# A minibinder against uracil phosphoribosyltransferase

Target, bacterial uracil phosphoribosyltransferase: MQIHLLNTNNSILMQFVAELRDIHIQSDRARFRKNIERIGQIMAYEISKQLEWKTVEITTPLGTHQSKQLAEQPVLATILRAGLSMHQGLLEFFDHADCAFISAYRKHHHNTHDFDIVVEYLACPNIEGKTLLLIDPMLATGQSIELTYKAILQRGTPKHLHIVSLIGSAEGVNYLKEKLPHATLWLADMDDTLNEDGYIIPGLGDAGDLSFGEKI

Starting binder, 66 residues: MRLTNRFERGALTATVTVDDLGSPDPDDLRIIIRMSGSDDVDEDEIDAFMRESFREAMRRFDEARQ

In silico complex, binder last:
């Protein structure tokens, strides 16, 4: 698995992540969403460097130029609801991308390994042979990302899988290395620890709730 | 339209219900996959069977609603 951790050098990305974490700033919901969009745009720029490009001849008012364009737009697959702000940031740069939206979760039964999987929404174009960007801002245990990807696979097998997260945990990264070894992982930041409830520590809290309000 | 399929492999049972909820939006689906008989089965075998069952159930649902 290729892993791109974008906090290895000082950049404005780190300031946006710091504001997402800061309990005194994150309460501004509009700013919280906007900072995730900004991070999504920065990540789109970095991800685009790993995509395929073609040379095209462009006519200007003064002549012709041999220019570069993306060979193919990626498909943006977004885990609802927490992924929406990062999706918007990525879409601003990949502005011809098709979009997929998924809401799914796993429910375990007491005292057994039996379980239910509930897919509440699945809107996905044909992804066969395409580059897929799977967007979930919080890579905690990695189980929801794996589950969502497996649900999407019934719409085709992508040529390349990129997993795009804001903050990852060491546990979540190791889980995805095992379960999705051919994927490329993009992280704005990384923390070492999960709590007993599977939250990233120190993390930032619940990205969905901070963006859109608490769920009932 | 609501369609339920039951799949079996060894001790494993997968019950997959796909429901369009009466929605005019063809992408507005609710899907419930219930896995049972999992206690003495390898995790990779459970995962493979679940994926195969889900894919086949979705194929049957798409065919039925054409």

The site is a target strand running through Phe115, Ile117 and Val119, beside a helix carrying Lys150, Ala151 and Gln154. The binder's third strand pairs with the target strand, and its first helix lies against both elements. Every residue numbered above 100 here is the target's.

All structures and outcomes are computed predictions, not measurements. Each candidate is built on, and compared with, the best design so far, called the baseline.

## The hydrophobic face

The model suggests that Met35 to Leu, Ile46 to Val and Phe54 to Trp together raise affinity. Leu35 on the strand and Val46 on the helix still meet the target's Phe115. Trp54, also helical, keeps the contacts with Ala151 and Gln154 and reaches Ile117 and Val119 as well. That wider coverage plausibly helps, though no substitution is isolated. All three enter the baseline.

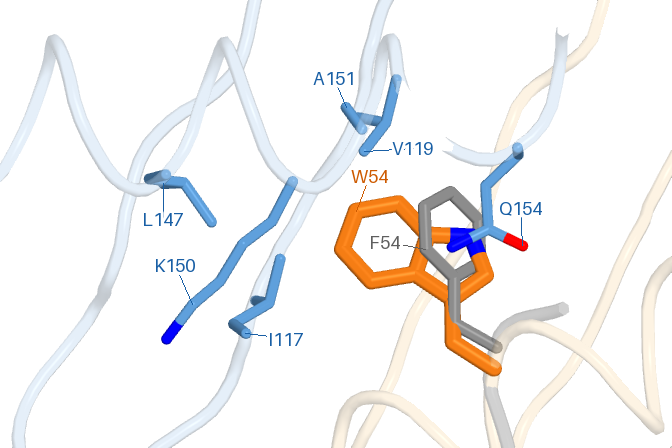
Phe54 to Trp, with the old side chain gray, the new one orange, and target residues including Ile117, Val119, Ala151 and Gln154 blue. Dashes in these pictures mark polar contacts in a single prediction; the text goes by what most predictions agree on, which may be fewer bonds.

## Around the target's Tyr121 and Lys150

After Asp28 to Leu and Ile32 to Met, predicted affinity is about level with the baseline. In the loop, Leu28 stays against the target's Tyr121 but cannot make the aspartate's hydrogen bond. On the strand, Met32 exchanges a glancing contact with Ile117 for packing against Val118. The effects may cancel, and neither substitution is kept.

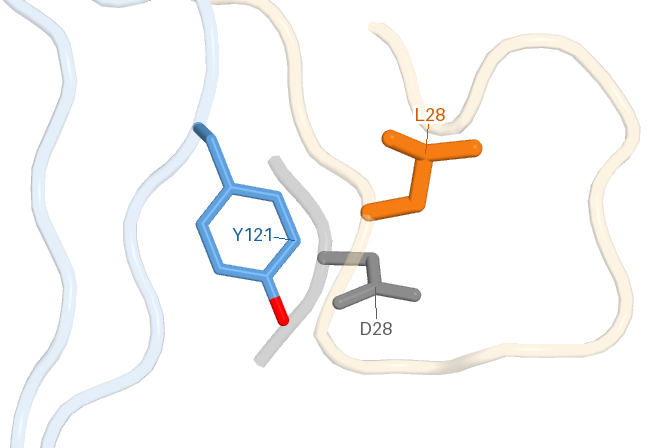
Asp28 to Leu beside the target's Tyr121.

If Asp28 to Trp and Leu29 to Val are made, binding is expected to be poorer. Asp28 bonds to Tyr121 in the baseline, while Leu29 skims that stretch of strand and Arg155. The candidate cannot be placed reliably, so contacts do not reveal which loop substitution hurts. The baseline stays.

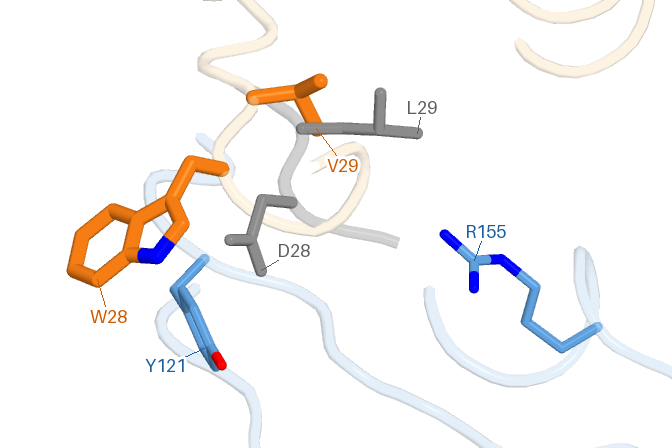
Asp28 to Trp and Leu29 to Val, with the target's Tyr121 and Arg155.

Asp47 to Glu registers as essentially flat in computed affinity. This helix residue still touches the target's Lys150, but the salt bridge goes despite the conserved charge. The binder also slides, its Ile31 backbone pairing with Tyr121 instead of Val119. The baseline keeps Asp47.

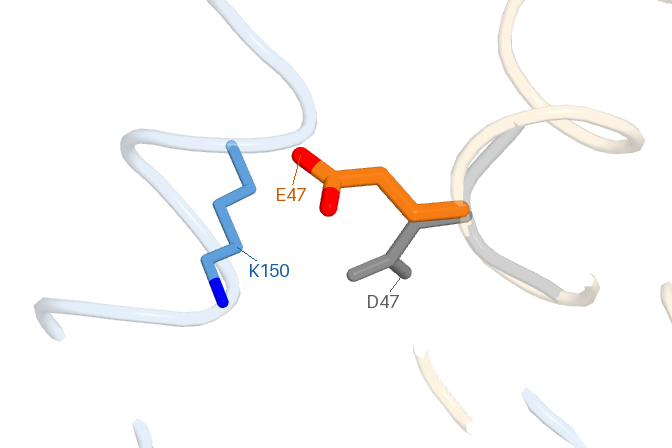
Asp47 to Glu by the target's Lys150, with the old binder laid onto the new pose.

The candidate with Asp28 to Tyr and Arg30 to Tyr is predicted to bind about as well as the baseline. Tyr28 rests on Tyr121 without the hydrogen bond. On the strand, Tyr30 covers the target's Val118 and Glu120, where arginine only grazes Val119. The added aromatic surface brings no apparent net benefit and is not retained.

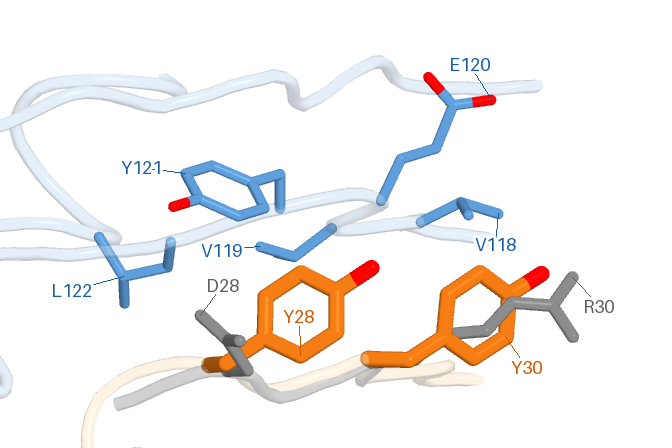
Asp28 to Tyr and Arg30 to Tyr along target residues Val118 through Leu122.

## The strand's far end and the adjoining helix

The candidate with Ser36 to Ala and Glu43 to Tyr is expected to lose a great deal of affinity, and is dropped. In the baseline, Ser36 on the strand hardly reaches the target's Asp114, and Glu43 on the helix has no consistent partner. No dependable binding arrangement emerges, and those sparse contacts do not explain so large a loss.

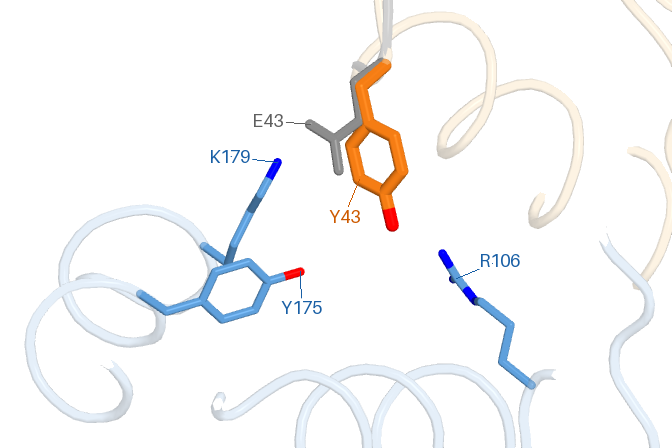
Glu43 to Tyr laid onto the earlier pose, near the target's Arg106, Tyr175 and Lys179.

The model suggests that Asp39 to Pro with Arg55 to Gln lowers affinity. Loop residue Asp39 hydrogen-bonds to the target's Thr112 and the His113 backbone, despite the nearby negative Asp114, while helical Arg55 only brushes Gln154. Proline would remove those side-chain bonds and constrain the loop, but the candidate's placement is too uncertain to confirm that cause. Neither substitution is kept.

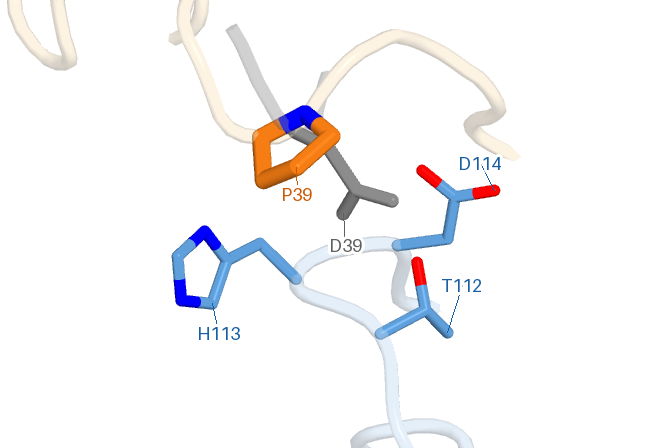
Asp39 to Pro laid onto the earlier pose, beside the target's Thr112, His113 and Asp114.

After Ser36 to Asn, Met50 to Glu and Trp54 to Ile, the binder shows a large predicted loss of affinity and has no trustworthy pose. Ser36 has little contact to lose, but Met50 and Trp54 both cover the target's Ile117. Putting a charge into this hydrophobic patch while removing the large ring is a plausible cause, although the three effects cannot be separated. The baseline stands.

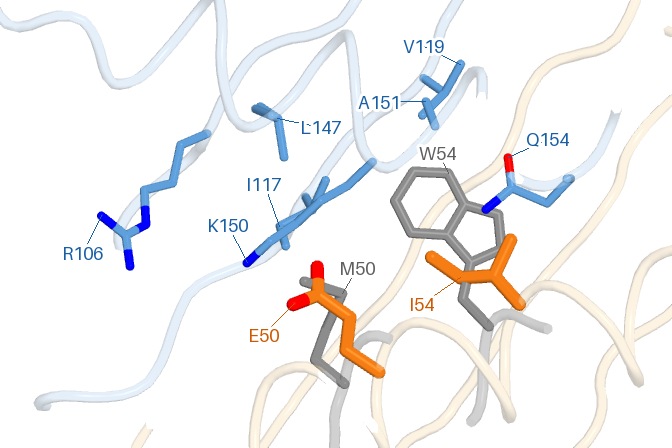
Met50 to Glu and Trp54 to Ile, with target residues including Ile117, Val119, Leu147 and Lys150.

If Ile31 to Thr and Asp39 to Glu are made, modelled binding is comparable. Thr31 keeps the backbone bond to Val119 but loses the packing against it. Glu39 bonds to and lies against His113, giving up Thr112 but no longer crowding Asp114 with a like charge. Gains and losses seem to balance, and the baseline is unchanged.

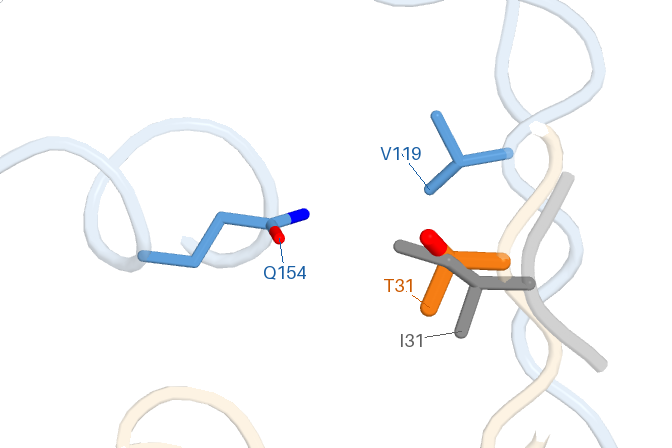
Ile31 to Thr, with the target's Val119 and Gln154.

Leu35 to Ile with Asp47 to Tyr also comes out about even in computed affinity. Tyr47 replaces the Lys150 salt bridge with a hydrogen bond to Glu146 and packing across Glu146, Leu147 and Lys150. The pose shifts, so that residue 35 pairs with Ile117 instead of Phe115. The salt bridge therefore looks replaceable, but neither substitution is adopted.

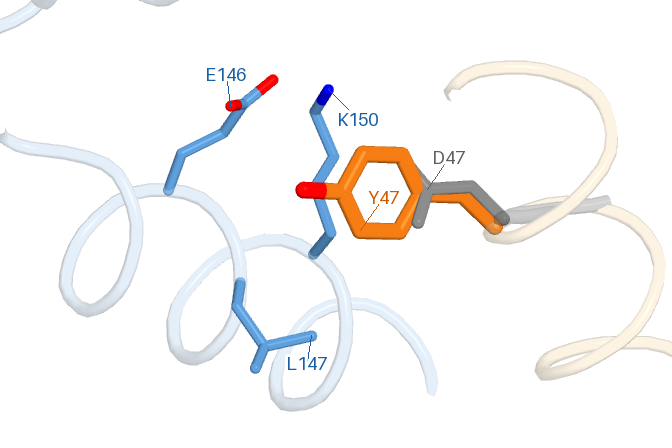
Asp47 to Tyr by the target's Glu146, Leu147 and Lys150, with the old binder laid onto the new pose.

The Ser36 to His candidate is predicted to bind far better. Where serine scarcely meets Asp114, histidine packs against it and hydrogen-bonds to Asp114, Asp116 and the Phe115 backbone. The imidazole's reach and two nitrogens appear well suited to this acidic stretch. The binder shifts too: Asp28 leaves Tyr121, Leu29 pairs with the Ala123 backbone, and Arg30 forms a salt bridge with Glu120. The gain belongs to this one substitution, though some may come through repositioning. His36 joins the baseline.

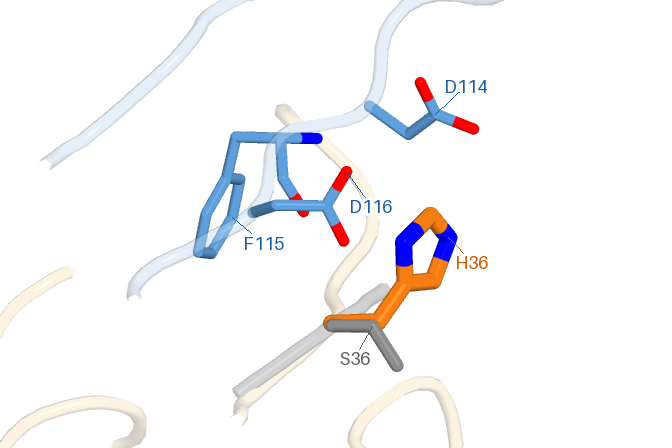
Ser36 to His by the target's Asp114, Phe115 and Asp116, with the old binder laid onto the new pose.

## Along the paired strands and their flanks

The candidate with Arg30 to Val and Ser38 to Asn is expected to lose affinity. Val30 gives up the Glu120 salt bridge and Leu122 contact to lie on Tyr121, and the binder's Ile31 switches its backbone pairing from Tyr121 to Leu122. At the strand's end, Asn38 bonds to Asp114, which serine only approaches. That new bond does not make the pair favorable, and both are discarded.

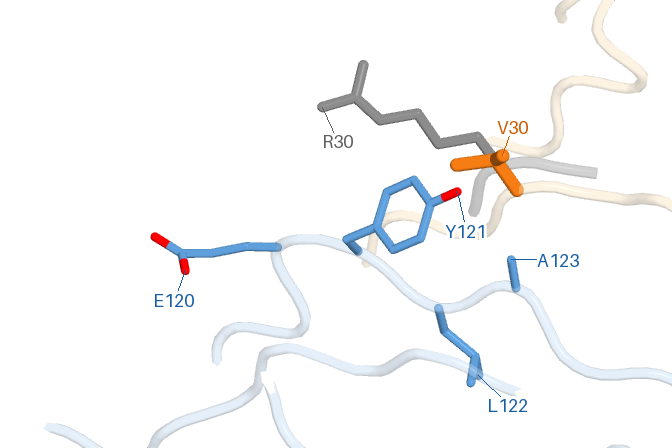
Arg30 to Val, with the target's Glu120, Tyr121, Leu122 and Ala123.

The model suggests that Arg30 to Val combined with Ile33 to Met raises affinity. Val30 makes the same exchange as before. Met33 keeps the backbone bond to Val119 and adds packing against it, perhaps because an unbranched chain fits more easily. Since both candidates contain Val30, the difference points to Met33 helping, Asn38 hurting, or both. Val30 and Met33 are carried forward.

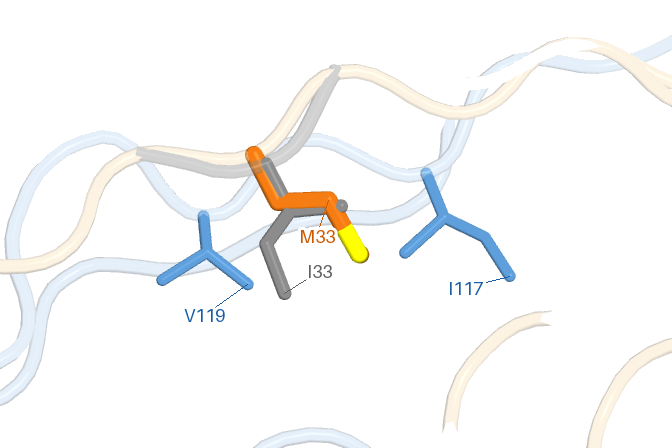
Ile33 to Met beside the target's Ile117 and Val119.

After Leu29 to Gln and Asp39 to Gly, predicted affinity falls below the baseline. Residue 29 remains peripheral. Asp39 now bonds to the target's His108, pairs with the His113 backbone and rests against His113 and Asp114, whereas glycine offers only a backbone bond to Asp114. The binder's His36 also loses its Asp114 bond. Loosening of this loop is the likelier cause, and neither substitution is kept.

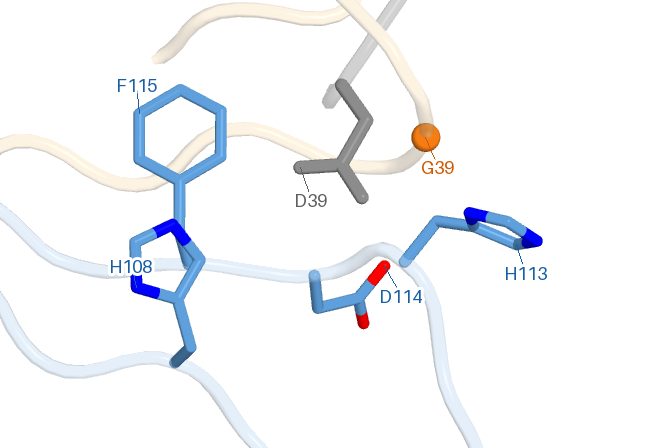
Asp39 to Gly, with the target's His108, His113, Asp114 and Phe115.

If Ile32 to Gln and Trp54 to Met are made, binding is expected to improve. Gln32 hydrogen-bonds to the Glu120 backbone, where isoleucine makes only marginal contact. Met54 keeps Gln154 but loses the tryptophan's packing on Val119 and Leu122. The new bond may outweigh that loss, or the shifted pose may no longer need a large ring; the contacts do not settle it. Both are kept.

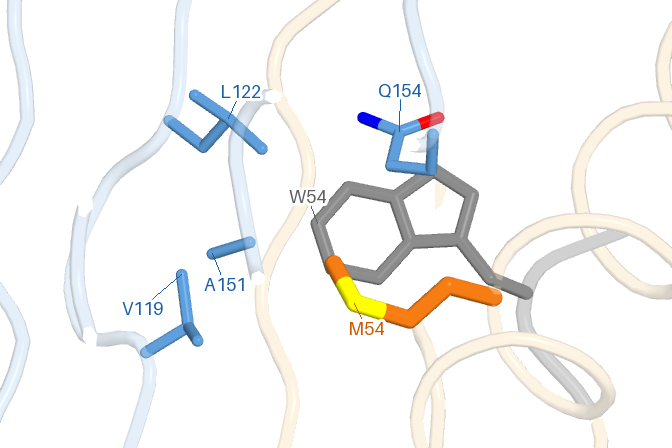
Trp54 to Met, with the target's Val119, Leu122, Ala151 and Gln154.

## The whole interface

This last candidate is the best overall, with a confidently modelled interface and far better predicted binding than the start. Its new residues are Val30, Gln32, Met33, Leu35, His36, Val46 and Met54.

Final binder: MRLTNRFERGALTATVTVDDLGSPDPDDLVIQMRLHGSDDVDEDEVDAFMRESMREAMRRFDEARQ

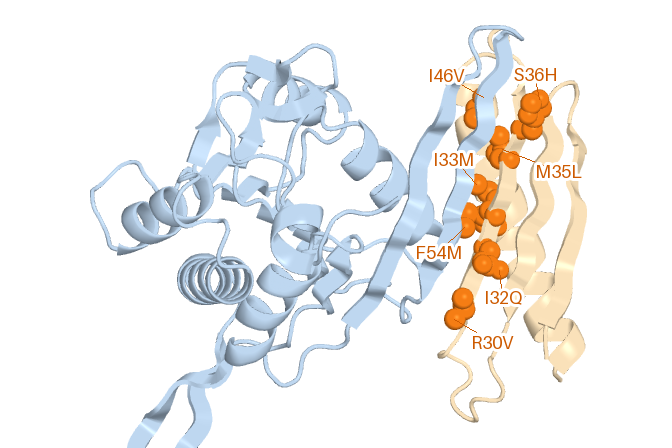
The final complex, with the target pale blue, the binder pale orange, and side chains that differ from the start as orange spheres.

The predictions favor a binder strand that pairs with the target's backbone from Phe115 to Leu122. The clearest side-chain preference is histidine at binder position 36, facing Asp114 and Asp116. Hydrophobic residues at 31, 33 and 35 cover Leu122, Val119, Ile117 and Phe115, while glutamine at 32 can reach the target's backbone. On the binder's helix, the predictions favor nonpolar residues at 46, 50 and 54, although greater bulk at 54 is not consistently better. Asp47 pairs with Lys150 but appears replaceable.

At 39, the favored side chain can hydrogen-bond near His113, as aspartate and glutamate do. Proline or glycine there, and a charge at 50, look best avoided, with the caution that each appears only alongside other substitutions. Added aromatic contacts at 28, 30 and 47 bring no predicted gain in the combinations tried.